# Designing a minibinder for an aspartate/homoserine dehydrogenase NAD-binding protein

The target is an aspartate/homoserine dehydrogenase NAD-binding domain-containing protein from Thioalkalivibrio.

Target sequence: MAIQIAIVGLGRVGGRFLELLLDSDTPGMEISAVSEQGDTDGRKLAQARGIPVESVEEILARGDQVDVVYDLTGQAEVRQRLREGMQRGGNCHTVVAPEVMAHLTWSLLTHEAPPDVHANMGY

Starting binder, 88 residues: DNEEKEVQKQRVKLFYLAFRMMKDMNDLETAYAAGGLPPSKFQKFFDFALDFIKEFRKAKKKGDIPEMKDLLQKQIDKLEAELEKLAQ

Backbone model:
């Protein structure tokens, strides 16, 4: 059974993370949906590969069908929206993973260095 | 065969530990927010995770699966110790 992930933010970091996941042997992981409002290369890649492009609210509506949401926007507001949405929906299952955890996943999949982390994520 | 299955088991275990660490970081952030603590209290665990990533990548480059697991477990232990402290 595969871990279902969603990626919020397909800019510099998230777009490259999506590319890595799609090009890698990722046993036990599947991409349920992605979210990107801009016309980024990452959004275009998701569309080309038939991955649903959804709003943050649409991803939240999936409930516990998503195991991990990677927040790769570098925006504290987006992270807060995700966490509050999980609470309002009574979702105790889905993990909202900070960017550093995407770097961990990256390191498991490749020897190449990930993009530099967004500076100061509002902690 | 059996060797390929063992390599796959180690990869799955490493992904499981990584997701456990993610869950613990998420739970800790949630607990600090629920307790009215400022997000800056969480910052030291974020900083520990950044240092951990540097060491994890060195271990990955060497192919040292036992070290990779040990590094992950140490981070999990730190996070779970803090979670336990907050539950008291």
């Amino acid at each position: 059974m595969a871990i279902q992930i969603a990626i919020v933010g397909l800019g510099r970091v998230g777009g490259r993370f999506l590319e890595l996941l799609l090009d890698s042997d990722t046993p036990g992981m599947e991409i349920s949906a992605v979210s990107e409002q801009g016309d980024t290369d990452g959004r275009k890649l998701a569309q080309a590969r038939g991955i649903p492009v959804e709003s943050v609210e649409e991803i939240l509506a999936r409930g516990d069908q998503v195991d991990v949401v990677y927040d790769l926007t570098g925006q504290a507001e987006v992270r807060q929206r995700l966490r509050e949405g999980m609470q309002r929906g009574g979702n105790c299952h889905t993990v909202v993973a900070p960017e550093v955890m995407a770097h961990l996943t990256w390191s498991l999949l490749t020897h190449e260095a990930p993009p530099d982390v967004h500076a100061n994520m509002g902690y | 065969d059996n060797e390929e299955k063992e390599v796959q088991k180690q990869r799955v275990k490493l992904f499981y530990l990584a997701f456990r660490m993610m869950k613990d970081m998420n739970d800790l952030e949630t607990a600090y927010a629920a307790g009215g603590l400022p997000p800056s209290k969480f910052q030291k665990f974020f900083d520990f995770a950044l240092d951990f990533i540097k060491e994890f990548r060195k271990a990955k480059k060497k192919g040292d699966i036992p070290e990779m697991k040990d590094l992950l477990q140490k981070q999990i232990d730190k996070l779970e110790a803090e979670l336990e402290k907050l539950a008291q």

All structures and outcomes described here are computed predictions, not experimental measurements.

## The binder's second helix

The starting binder serves as the baseline, and the first design adds R57L, replacing an arginine in helix 2 that rests against A113 in a target loop. It ranks worse. No reliable binding pose emerges, perhaps because this position suits a polar side chain better than a hydrocarbon.

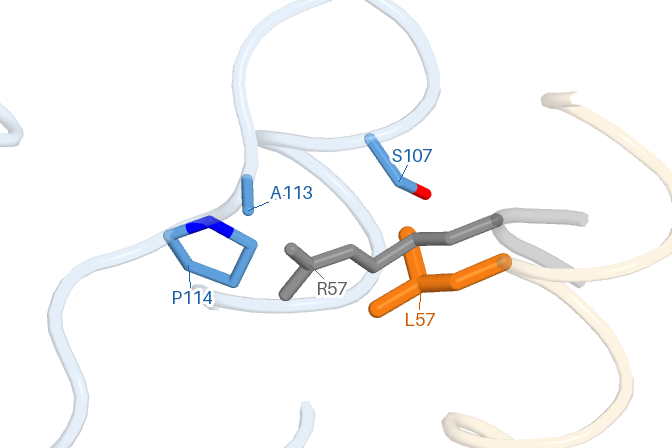
The R57L site near target residues S107, A113 and P114, with the old side chain in gray, the new one in orange and the target in blue. The close-ups each come from a single predicted structure, whose polar contacts are dashed; some don't hold up in repeat predictions, and the text doesn't count them.

Q43M changes a glutamine in the same helix that lies against the target's Y123. The ranking stays about level, and the baseline stands. Methionine keeps that contact, suggesting that it does not depend on the amide.

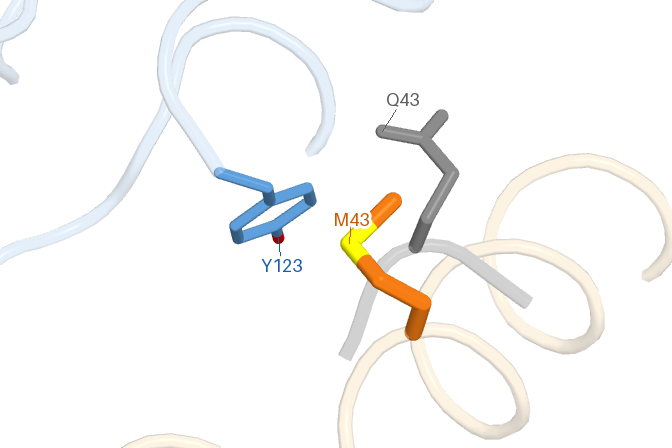
Q43M beside the target's Y123.

R57Q gives the arginine next to the target's A113 a neutral, polar replacement. This design ranks about the same as the baseline and is set aside. Glutamine trades the A113 contact for a hydrogen bond to the target's S107. Taken with R57L, this suggests that polarity matters more here than charge.

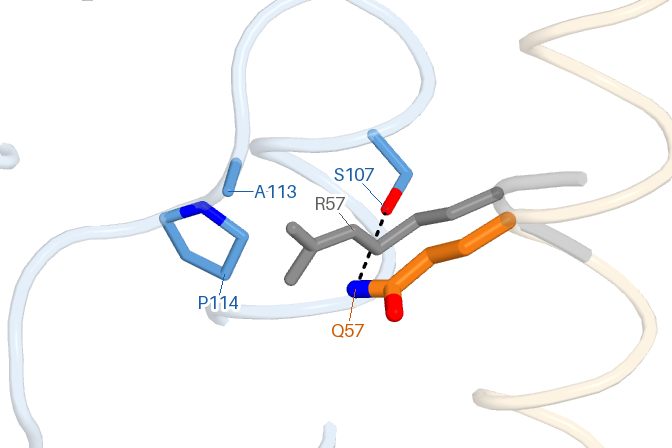
R57Q with target residues S107, A113 and P114.

## Along the first helix

The next design combines A18N and E29Q in helix 1 with P39K in helix 2. In the baseline, A18 sits against the target's L104, E29 forms salt bridges with its R79 and R83, and P39 grazes its Y123. The combination ranks far worse. The binder can no longer be placed with confidence. A polar amide against leucine and the loss of the negative charge are both plausible causes, but their effects cannot be separated.

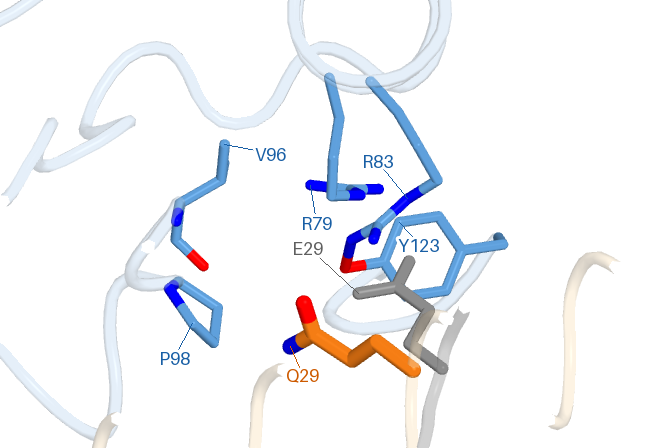
E29Q among target residues R79, R83, V96, P98 and Y123.

L14H, M22K and E29D all fall in helix 1, where L14 meets the target's L108, M22 meets its Y70 and M101, and E29 pairs with its R79 and R83. Together they rank far worse. Again the pose is uncertain. Histidine and lysine bring polar groups to a hydrophobic surface, and aspartate has less reach than glutamate; any of these could contribute.

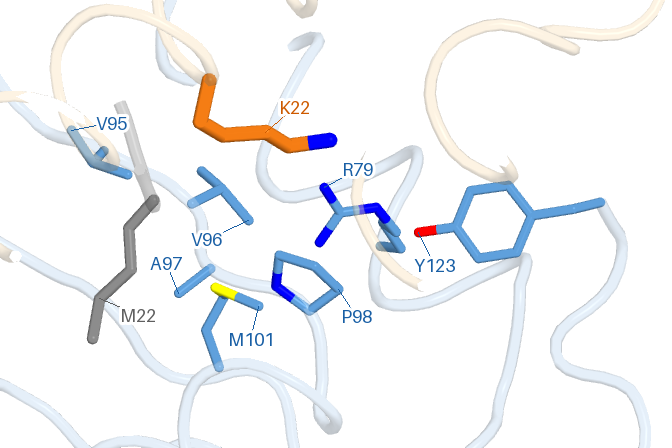
M22K, overlaid on the baseline pose, with target residues R79, V95, V96, A97, P98, M101 and Y123.

N26L replaces an asparagine that lies against V95 on a target strand and hydrogen-bonds to the backbone of the neighboring V96. The result ranks far below the baseline, with no dependable pose. Leucine is similar in size but cannot make that bond, so it may leave a backbone group covered and unpaired.

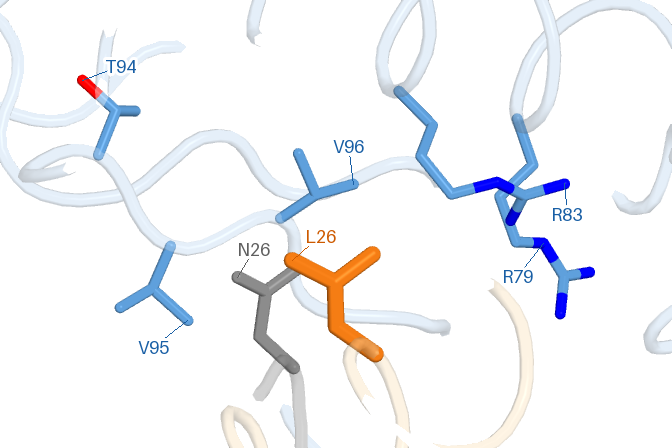
N26L near target residues R79, R83, T94, V95 and V96.

Earlier in the helix, R11L removes an arginine that touches the target's P27 and holds its D25 through a salt bridge and a backbone hydrogen bond. This design also ranks far worse. The model settles on no convincing complex, probably because leucine offers the acidic loop neither a charge nor a hydrogen-bond donor.

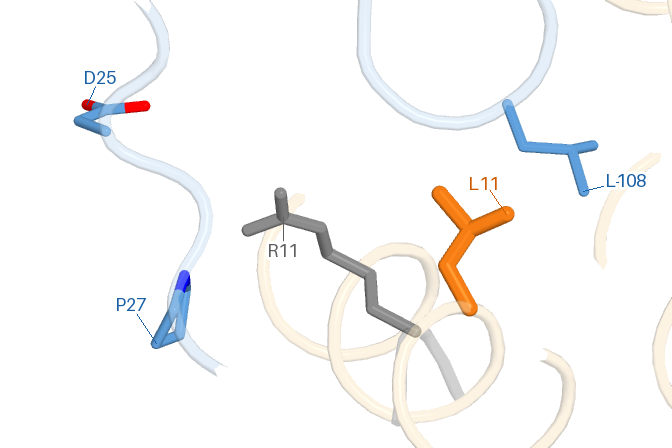
R11L with target residues D25, P27 and L108.

## Contacts at the target's strand and helix end

N26H, I53V and K60R come together. The binder's N26 bonds to the target's V96 backbone, I53 lies against its H103 and L104, and K60 touches its H111 while bonding to the L108 backbone. The design ranks better and becomes the baseline.

H26 keeps the V96 bond and adds one to the target's R83. V53 now meets the target's V100, R60 bonds to its S107 backbone, and the unchanged R57 gains a bond to S107. Histidine offers the hydrogen bonding that leucine lacked, although no single mutation can be credited with the gain.

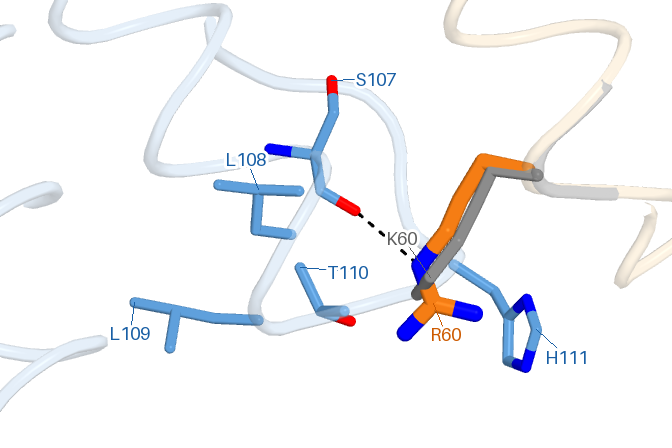
K60R beside target residues S107, L108, L109, T110 and H111.

The following design carries R60F and K61M in helix 2 and M68L in helix 3. Besides the R60 bond to the target's S107, the old residues offer little more than contact with its H111 and, for M68, a brush with its L108. The ranking is far worse.

F60 spreads over the target's S107, L108, T110 and H111 but forms no hydrogen bond. M61 remains peripheral, L68 makes no lasting contact, and the binder's R11 loses its bond to the target's D25 backbone. Carbonyls at the end of the target helix may need a donor, though all three mutations remain suspects.

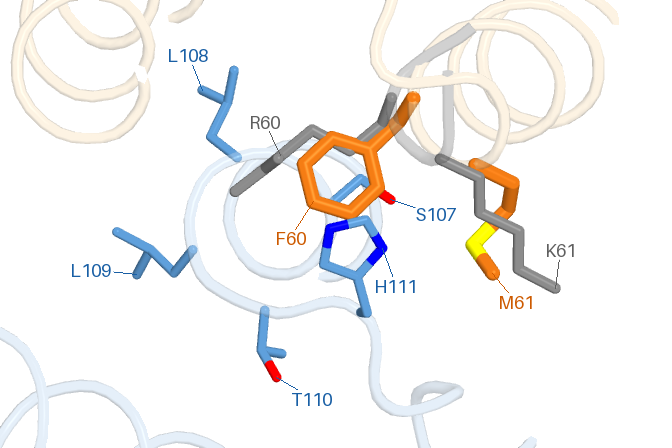
R60F and K61M with target residues S107, L108, L109, T110 and H111.

K23M changes a helix 1 lysine that rests on the target's V95. It ranks far worse, and no trustworthy pose is found. Methionine preserves a long, flexible chain, which points to the lysine's charged tip as the missing feature.

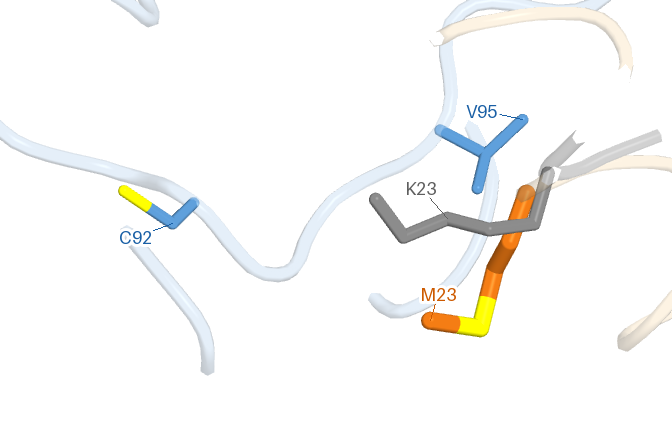
K23M, overlaid on the baseline pose, near the target's C92 and V95.

## The middle of the first helix

M21F puts an aromatic ring in place of a methionine that contacts the target's M101. This design ranks better and takes over as the baseline. F21 reaches both M101 and L104, so the broader side chain probably covers this hydrophobic helix face more fully. Nearby contacts shift too: the binder's K23 gains a bond to the target's C92 backbone, while R57 loses its bond to the target's S107.

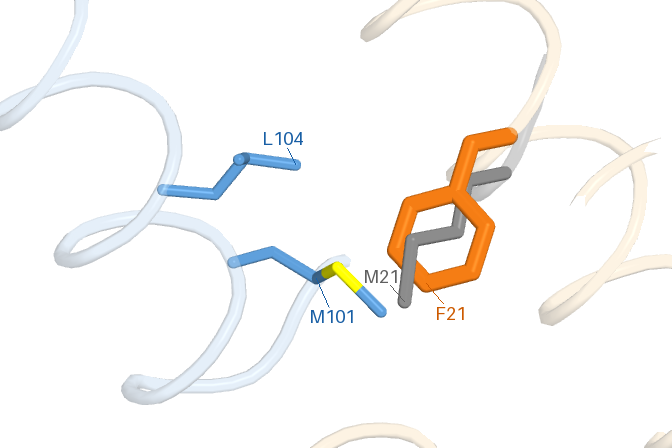
M21F against the target's M101 and L104.

K23R alters the lysine that now bonds to the backbone of the target's C92 and H93 as well as touching V95. The ranking is essentially unchanged, so lysine stays. Arginine bonds to both the backbone and side chain of H93 and still meets V95. Either long, basic residue appears able to serve this loop.

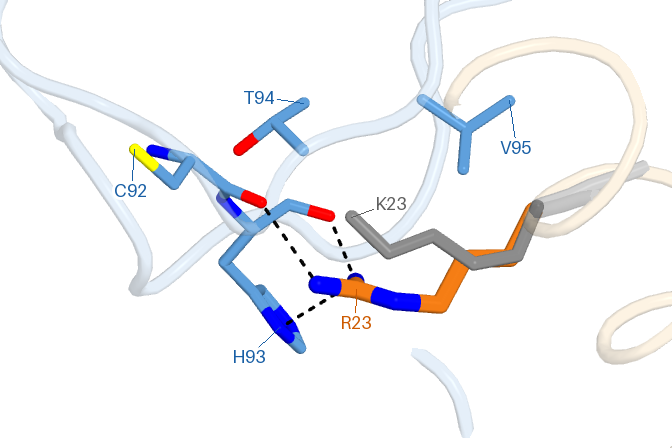
K23R with target residues C92, H93, T94 and V95.

## Around the target's V100 and neighboring loops

L50V shortens a helix 2 leucine that sits against the target's V100. The design ranks better, and V50 is carried into the baseline. Valine makes only glancing contact with V100, so the contacts do not explain the improvement.

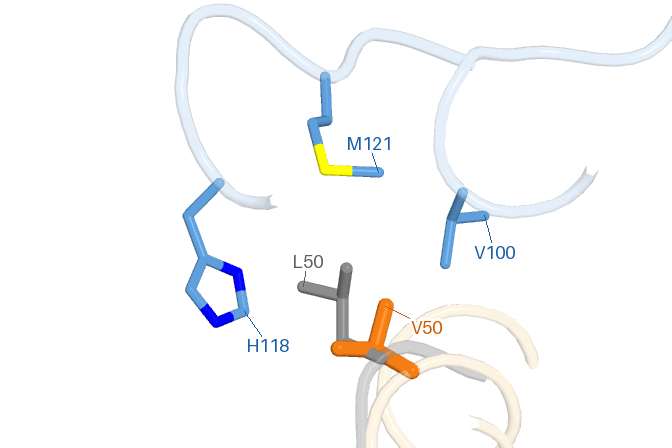
L50V near target residues V100, H118 and M121.

One turn away, F46H replaces a phenylalanine spanning the target's P98, V100 and Y123. Its ranking falls far below the baseline's. Histidine retains only Y123, and the binder's K23 and V53 lose contacts elsewhere. The smaller, more polar ring seems a poor match for this hydrophobic patch.

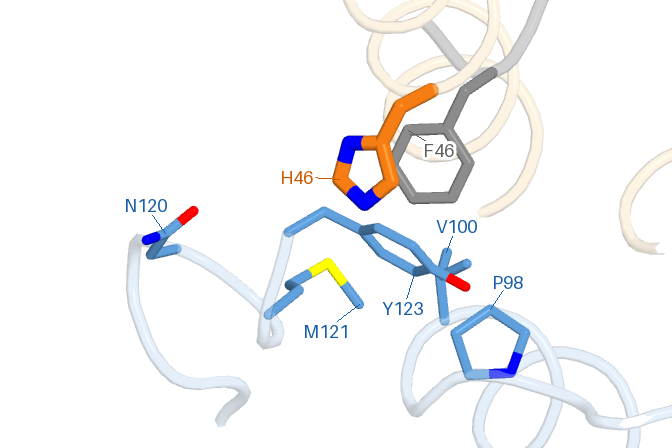
F46H among target residues P98, V100, N120, M121 and Y123.

K23V swaps out the lysine that bonds to the target's C92 backbone and lies along its H93 and V95. This ranks far worse. Valine only skims V95 and loses the loop contacts. Since methionine also fares badly while arginine is tolerated, the position probably needs both reach and a charged hydrogen-bond donor.

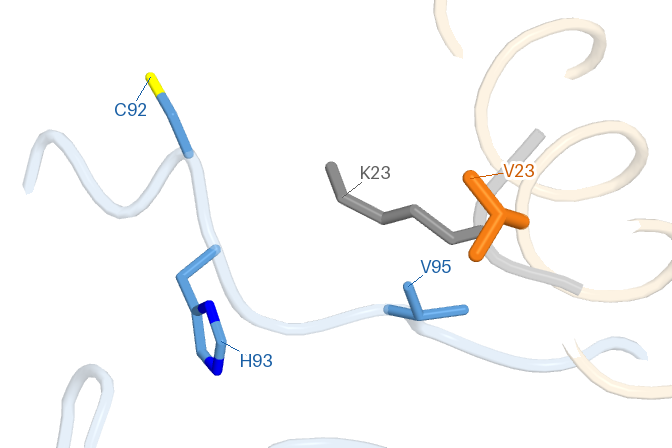
K23V beside target residues C92, H93 and V95.

Another design joins R11K, K23R and V50A. In the baseline, R11 bonds to the target's D25 backbone, K23 bonds to its C92 backbone, and V50 lightly touches its V100. The design ranks far worse and is dropped.

K11 keeps its bond, R23 bonds to the target's H93 backbone, and A50 still grazes V100, while the binder's R60 loses the target's H111. These modest shifts do not account for so large a fall. K23R is neutral alone on an earlier baseline, which suggests that R11K, V50A or the combination is responsible.

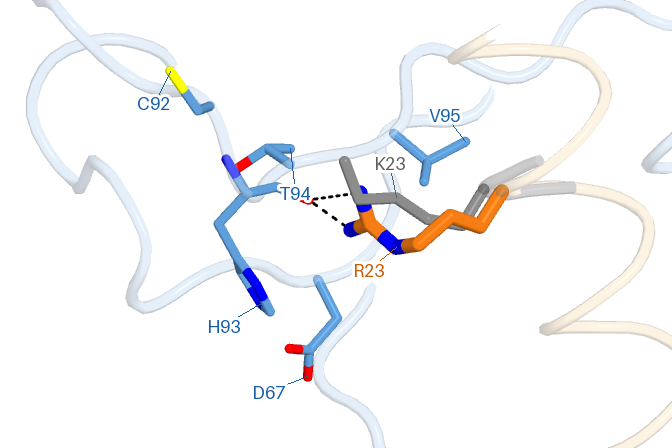
K23R with target residues D67, C92, H93, T94 and V95.

## What the target asks of a binder

The best design overall carries M21F, N26H, L50V, I53V and K60R. It ranks far better than the starting binder, and its interface is predicted with confidence.

Final sequence: DNEEKEVQKQRVKLFYLAFRFMKDMHDLETAYAAGGLPPSKFQKFFDFAVDFVKEFRKARKKGDIPEMKDLLQKQIDKLEAELEKLAQ

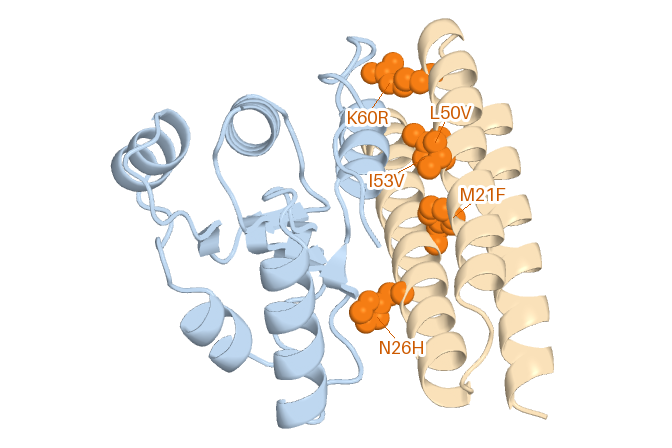
The final complex, with the target in pale blue, the binder in pale orange and side chains that differ from the start as orange spheres.

The predictions favor a hydrophobic center bordered by polar contacts. The binder's L14, F15, A18, F21, M22, M25, F52, V53 and F56 cover the target helix from V100 to L109, and F19 meets the strand residues I3 and V68. Many of these are never mutated alone, so their roles are inferred from the structure. Single mutations favor phenylalanine at binder positions 21 and 46, and valine over leucine at 50.

Around this center, the predictions favor arginine at binder position 11 for the target's D25, lysine or arginine at 23 for its C92–H93 loop, and a hydrogen-bonding residue such as histidine at 26 for its V96 backbone. Position 57 accepts arginine or glutamine. Glutamate at 29, facing the target's R79 and R83, and arginine at 60, capping its helix, also look useful, although that evidence comes from combined mutations.

The predictions most clearly disfavor hydrophobic replacements at binder positions 11, 23, 26 and 57, and histidine at 46. Added hydrophobic surface appears to help where it meets the target's nonpolar helix face, but not where it displaces a hydrogen bond or salt bridge.